# Tuning a minibinder against the sigma factor-binding protein Crl

The target, Crl from Enterobacterales: MGLKSRLIKRFASLGPYLREDQCGDNRFFFDCLAVCVSIKPAPETREFWGWWLELDAQEQTLFYSYRFGLFDKAGNWLDEPIKEPEVQTKVRTTQQDFHIRLKNLVQELEPPFSLSERP

The starting 77-residue minibinder: SGVSESQKAQLEELLAELKAMNDPQFPEAFKEVVIDLLELLLGGATKAEVAAIIRFLSRMPHSYDPIVKRIIRVLEQ

Co-folded model of the target and the binder:
């Protein structure tokens, strides 16, 4: 049984962030739609400021990389800079809250994983 | 109409459940989108609009959330 099969249920418990279809045996993908750009468009065409996270497992270490940007109406994450300070704060707050939960979860795993920023 | 009366009844139950949800881990921006989608569907949607909404929900970052999956299942009936 590979690492994905062991961990996917635990990672899913961190909230509605896990993208199972983008996870592999040593790779896990999470993302968050933190702030709606505008409520004026039809709901299915709205865009969001947020973040996405890649975890790469090597031995007993999970290497993390967060990126921040725009989830566009085509369903793609783009590296668009977030310029409004209020939006930046909301996006960062959701990411920081999630990172605390992730850190606590990986420390509880058996055997536990180290969590380290990707170089 | 792309949404049957049986589907509308099920979507009304899901809308009520979503509005009653008090989960601080559930992103508010995502919750608001799903609420707005349900209200749009309940107000009437063509078959083409329903298909576009299914495609949209299936590609959302939170598409694997249980309530999103339930909405998709209702729309695919």
């Amino acid at each position: 049984m590979g690492l994905k099969s062991r961990l996917i249920k635990r990672f899913a418990s961190l909230g509605p962030y896990l993208r199972e279809d983008q996870c592999g045996d040593n790779r896990f993908f999470f993302d968050c739609l933190a702030v709606c750009v505008s409520i004026k468009p039809a709901p299915e065409t709205r865009e969001f400021w947020g973040w996405w996270l890649e975890l790469d497992a090597q031995e007993q270490t999970l290497f993390y990389s967060y990126r921040f940007g725009l989830f566009d109406k085509a369903g793609n994450w783009l590296d668009e800079p977030i310029k409004e300070p209020e939006v930046q704060t909301k996006v960062r707050t959701t990411q920081q809250d999630f990172h605390i939960r992730l850190k606590n979860l990986v420390q509880e795993l058996e055997p536990p994983f180290s969590l380290s920023e990707r170089p | 109409s792309g949404v049957s009366e049986s589907q509308k009844a099920q979507l009304e139950e899901l809308l009520a459940e979503l509005k009653a949800m008090n989960d601080p881990q559930f992103p508010e921006a995502f919750k608001e989108v799903v609420i707005d989608l349900l209200e749009l569907l309940l107000g009437g949607a063509t078959k083409a609009e329903v298909a576009a909404i299914i495609r949209f929900l299936s590609r959302m970052p939170h598409s694997y959330d249980p309530i999103v999956k339930r909405i998709i299942r209702v729309l695919e009936q």

The site on Crl is a largely hydrophobic strand surface, including Cys32, Leu33, Val35 and Phe48, with two loops nearby: one carries Pro16 and Tyr17, the other Pro43, Glu44 and Arg46. The binder meets it with helices 2 and 3 and their adjoining loops. All structures and binding outcomes here are computational estimates, and none has been measured. Each step edits the incumbent, the best design so far.

## 1. p.Gln25Lys

The binder's loop residue Gln25 lies against Crl Arg101 and hydrogen-bonds through its backbone to Crl Tyr17. In the predictions, p.Gln25Lys boosts binding greatly and becomes the incumbent. Lysine keeps both contacts and adds Crl Gly15, while binder His62 and Tyr64 adjust their packing. A positive charge beside arginine is no obvious advantage, so the gain may come from fit.

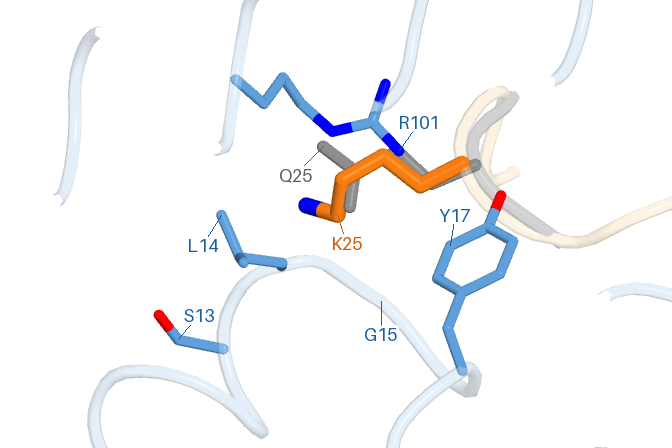
The p.Gln25Lys edit, with the old side chain gray, the new one orange, and Crl residues including Gly15, Tyr17 and Arg101 blue. Each close-up shows one of several predicted models, with close polar atoms joined by dashes; only those that persist from model to model count as bonds in the text.

## 2. p.Ala29Trp

Ala29, on binder helix 2, sits against Crl Val35 and Phe48. Carrying p.Ala29Trp, the modelled complex appears far less stable than the incumbent. No reliable binding pose emerges, probably because an indole cannot fit where a methyl group sat.

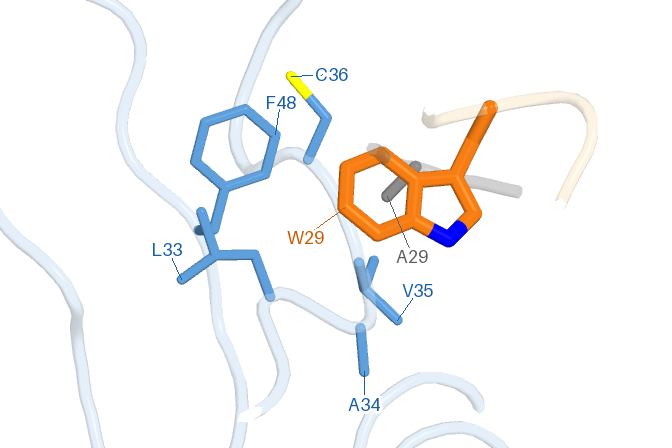
The p.Ala29Trp edit beside Crl Val35 and Phe48.

## 3. p.His62Phe

The binder's loop residue His62 hydrogen-bonds to the backbone of Crl Pro16 and Leu33, and touches both along with Tyr17 and Cys32. With p.His62Phe, predicted affinity worsens sharply. Phenylalanine retains only the Leu33 contact, although the backbone of binder Met60 gains a bond to Crl Arg19. The ring likely brings bulk without histidine's compensating hydrogen bonds.

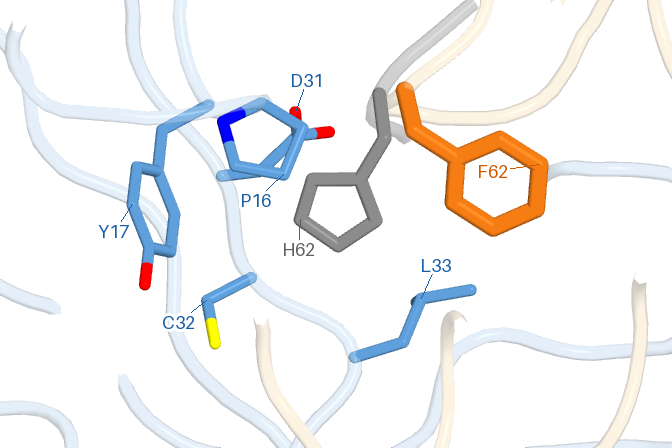
The p.His62Phe edit beside Crl Pro16, Tyr17 and Leu33.

## 4. p.Lys25Glu

Binder Lys25 contacts Crl Gly15, Tyr17 and Arg101. Set against the incumbent, the p.Lys25Glu variant is far inferior in computed binding. Glutamate keeps the backbone bond and forms a salt bridge with Arg101, but no longer touches Gly15. Glutamine also lacks that contact, suggesting that lysine's packing matters more than charge pairing.

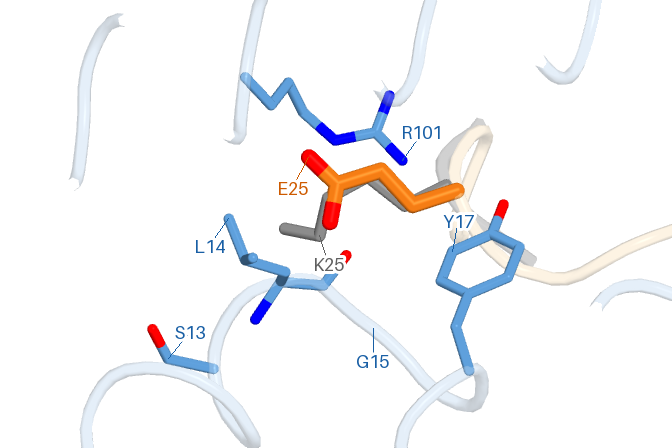
The p.Lys25Glu edit beside Crl Gly15, Tyr17 and Arg101.

## 5. p.His62Asn

Consider p.His62Asn, which replaces the binder histidine bridging Crl Pro16 and Leu33 with a smaller amide. Predicted affinity falls far below the incumbent's. Asparagine only rests against Pro16, while binder Met60 again bonds to Crl Arg19. Polarity alone seems insufficient, perhaps because the amide lacks the reach or geometry for histidine's bonds.

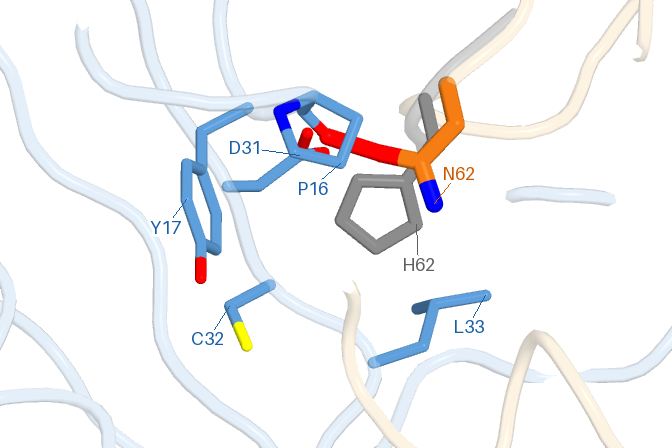
The p.His62Asn edit beside Crl Pro16, Cys32 and Leu33.

## 6. p.Leu37Phe

Leu37, on binder helix 2, leans on Crl Pro43 and Glu44. By the calculations, p.Leu37Phe severely compromises binding. The variant cannot be placed on Crl with confidence; plausibly the rigid ring is too large to sit against this loop.

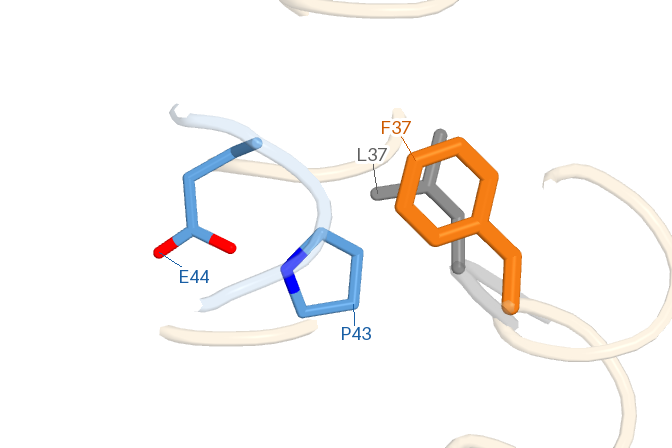
The p.Leu37Phe edit beside Crl Pro43 and Glu44.

## 7. p.Leu40His

A helical turn along, binder Leu40 only grazes Crl Pro43 and Glu44. With p.Leu40His, the predicted complex appears about as stable as the incumbent, which stays. Histidine makes no persistent contact with Crl, as might be expected at the interface's rim.

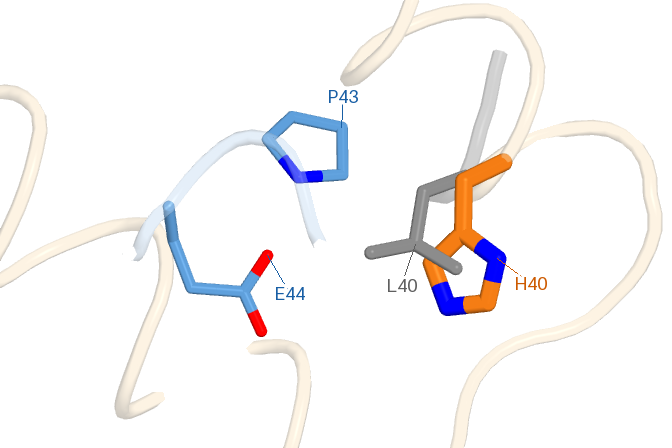
The p.Leu40His edit beside Crl Pro43 and Glu44.

## 8. p.Ala29Leu

Next is p.Ala29Leu, at the binder alanine facing Crl Val35 and Phe48. Computed affinity is much worse, and no dependable pose is found. With both an aliphatic and an aromatic replacement disfavored, size is the likely problem.

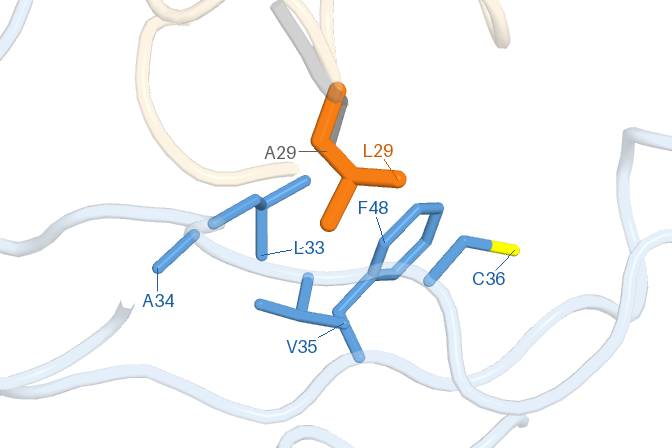
The p.Ala29Leu variant laid onto the earlier design's pose, beside Crl Val35 and Phe48.

## 9. p.Phe56Pro

Phe56, on binder helix 3, lies against Crl Glu44. Compared with the incumbent, p.Phe56Pro gives markedly inferior predicted binding. Proline still touches Glu44, but binder Lys25 loses Crl Gly15, and binder Arg59 and His62 lose bonds to the backbone of Crl Lys73 and Leu33, respectively. Such scattered losses suggest that proline, lacking an amide hydrogen, distorts the helix.

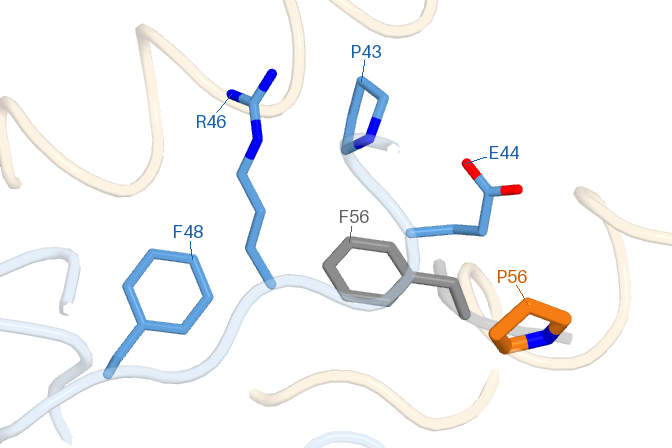
The p.Phe56Pro edit beside Crl Glu44 and Phe48.

## 10. p.Asp36Val

Take p.Asp36Val, at the binder helix 2 aspartate that touches Crl Pro43 and forms a salt bridge with Crl Arg46. Modelled affinity is lower than the incumbent's. Valine preserves the Pro43 packing, so the missing charge pair probably accounts for the cost.

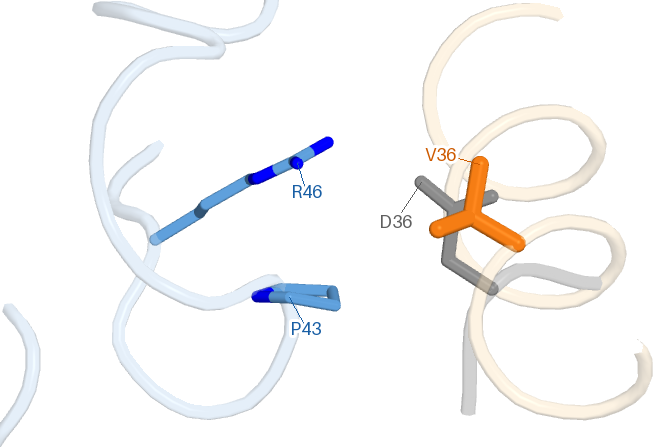
The p.Asp36Val edit beside Crl Pro43 and Arg46.

## 11. p.Pro27Ile

Binder Pro27, in the loop before helix 2, nestles against Crl Pro16, Tyr17 and Cys32. As modelled, p.Pro27Ile badly compromises binding. Isoleucine trades Pro16 for Crl Ala34 and Thr94, while binder Phe26 also leaves Pro16, and binder His62 loses its Cys32 contact and its bond to Crl Leu33. Proline's rigidity may hold these residues in register.

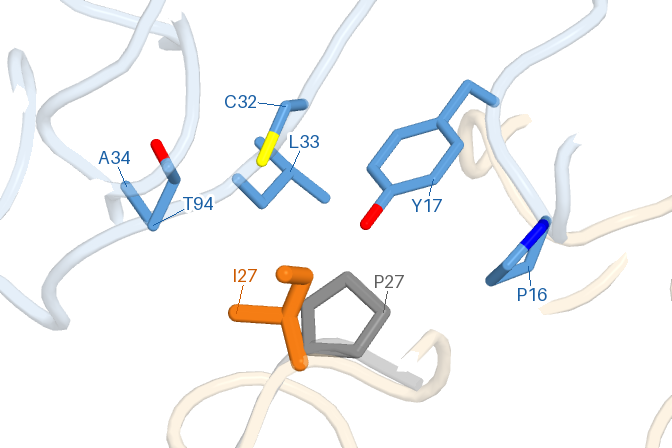
The p.Pro27Ile edit beside Crl Tyr17, Cys32, Ala34 and Thr94.

## 12. p.Met60Tyr

The binder's loop residue Met60 merely brushes Crl Arg19, Leu33 and Phe71. Carrying p.Met60Tyr, the computed complex appears much less stable than the incumbent. Tyrosine settles on Leu33, and binder Tyr64 gains Crl Ala12 and Glu20. However, binder Pro61 loses Leu33 and Phe71, and binder Lys25 loses Crl Gly15. The new ring seems to displace its proline neighbor.

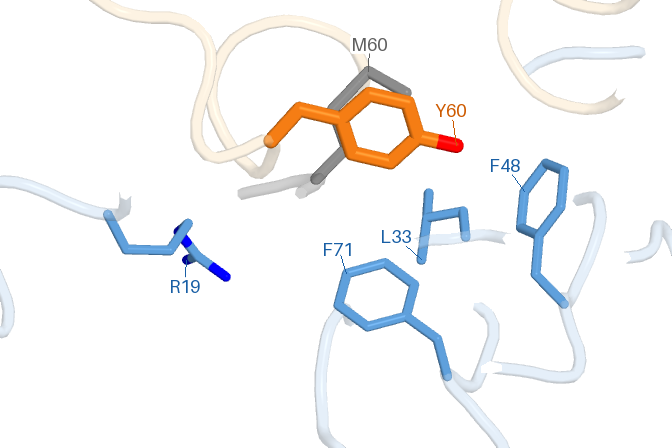
The p.Met60Tyr edit beside Crl Arg19, Leu33 and Phe71.

## 13. p.Leu37Ile

The p.Leu37Ile edit moves the branch point of the binder side chain touching Crl Pro43 and Glu44. Predicted affinity improves, and this becomes the incumbent. Isoleucine keeps only Pro43; binder Ala29 gains Crl Ala34 and binder Leu40 gains Pro43, while binder Pro27 loses Crl Pro16. Unlike phenylalanine, isoleucine adds no volume, and its shape may let helix 2 seat more closely.

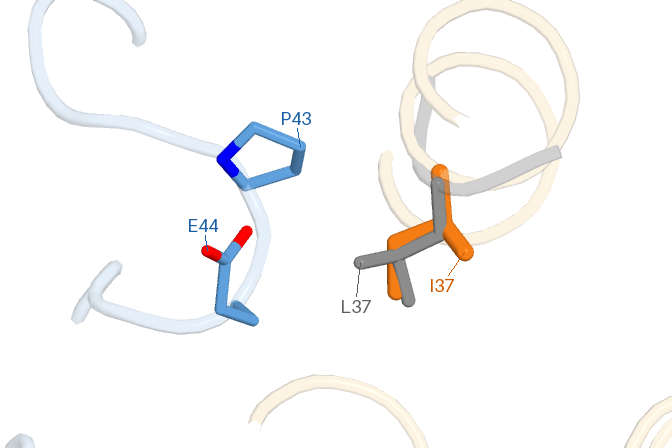
The p.Leu37Ile edit beside Crl Pro43 and Glu44.

## 14. p.His62Gly

Binder His62 now touches Crl Tyr17, Cys32 and Leu33, still bonding to the backbone of Pro16 and Leu33. Set against the incumbent, p.His62Gly shows superior predicted binding and is carried forward. Glycine makes a backbone-to-backbone hydrogen bond with Pro16. Binder Pro27 and Phe30 also reach Pro16, and binder Ala29 reaches Leu33. Phenylalanine and asparagine give up histidine's bonds while still taking up room, whereas glycine probably allows a closer approach or a backbone conformation that they disfavor.

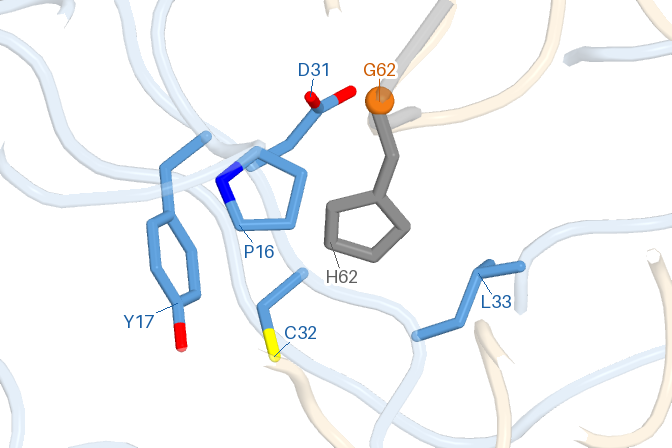
The p.His62Gly edit beside Crl Pro16, Tyr17 and Leu33.

## 15. p.Tyr64Asp

Consider p.Tyr64Asp, at a binder loop residue resting on Crl Glu20 and Asp21. Predicted affinity is essentially neither raised nor lowered, so tyrosine stays. Aspartate hydrogen-bonds to the Glu20 backbone but brings its charge near both acids, and the effects may cancel.

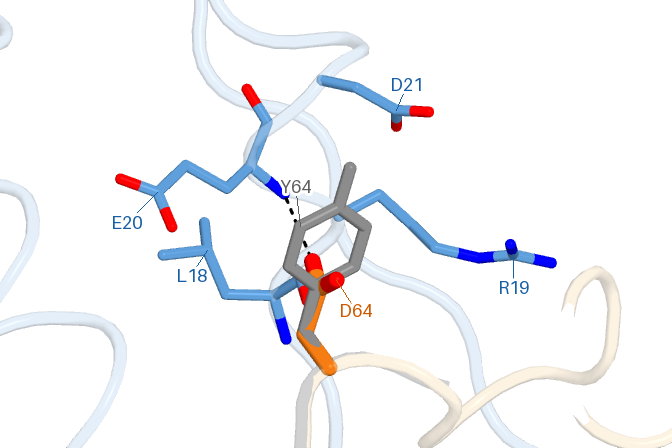
The p.Tyr64Asp edit beside Crl Glu20 and Asp21.

## 16. p.Val33Trp

Val33, on binder helix 2, fits against Crl Pro43 and Phe48. In the predictions, p.Val33Trp strongly compromises binding. Tryptophan keeps both partners and hydrogen-bonds to the Pro43 backbone, but binder Ala29, Phe56 and Pro61 lose Crl Leu33, Phe48 and Cys32, respectively. The indole likely wedges the surfaces apart.

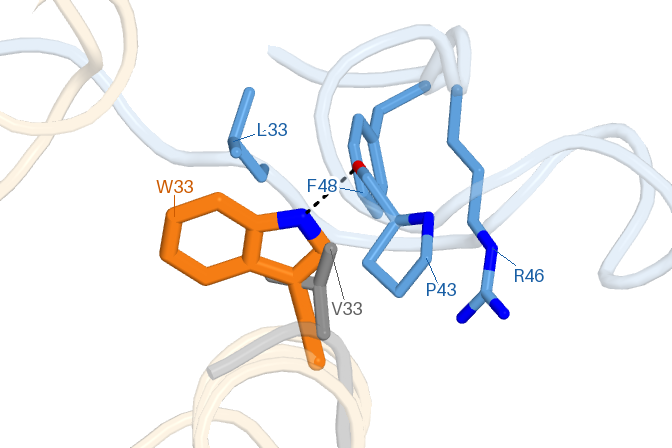
The p.Val33Trp edit beside Crl Pro43 and Phe48.

## 17. p.Pro61Ala

The binder's loop residue Pro61 sits among Crl Asp31, Cys32, Leu33, Phe71 and Trp77. With p.Pro61Ala, the modelled complex appears far less stable than the incumbent. Alanine holds no lasting contact, binder Ala29 loses Crl Leu33 and Ala34, and binder Arg59 loses its bond to Crl Arg19. New packing by binder Met60 and Tyr64 does not compensate. Proline probably both fills this patch and shapes the loop.

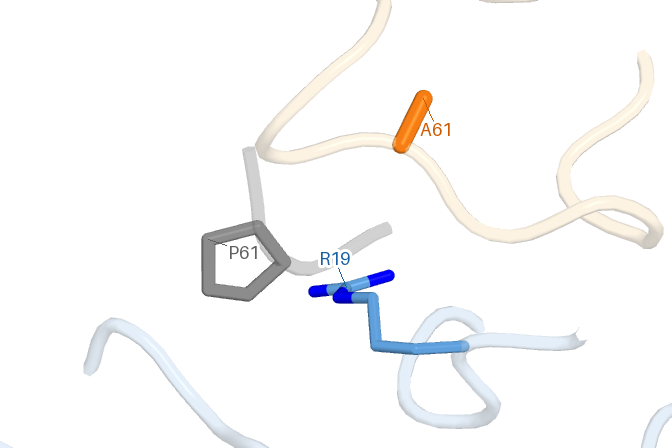
The p.Pro61Ala edit near Crl Arg19, with the old binder laid onto the new pose.

## The resulting design

The best design carries p.Gln25Lys/p.Leu37Ile/p.His62Gly: SGVSESQKAQLEELLAELKAMNDPKFPEAFKEVVIDILELLLGGATKAEVAAIIRFLSRMPGSYDPIVKRIIRVLEQ

Its interface is confidently modelled, and it is predicted to bind far better than the start.

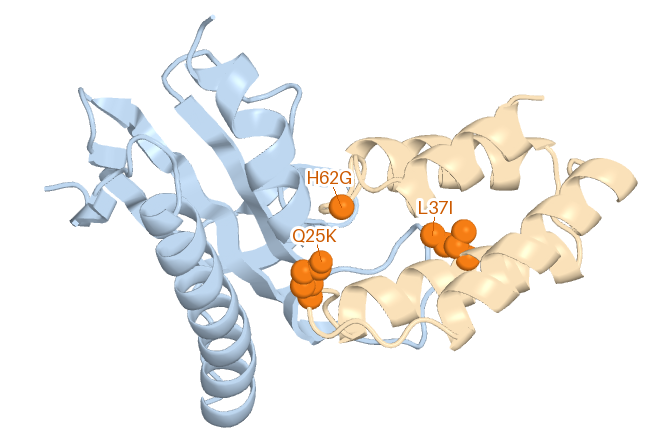
The whole final complex, with Crl pale blue, the binder pale orange, and side chains that differ from the start as orange spheres.

## What Crl wants from a binder

The predictions favor close fit over bulk. On binder helix 2, that means a small Ala29 against Crl's strands, compact branched Val33 and Ile37 against Crl Pro43, and an acidic Asp36 paired with Crl Arg46. In the binder's loops, they favor lysine at 25, rigid prolines at 27 and 61, and glycine at 62, bonded to the backbone of Crl Pro16. Binder positions 40 and 64 each tolerate the one replacement tried.

They disfavor large side chains at binder position 29, aromatic rings at 33, 37 and 60, phenylalanine or asparagine at 62, glutamate at 25, and proline at 56 in helix 3. In these models, a new hydrogen bond or salt bridge is a poor trade when surrounding packing is lost.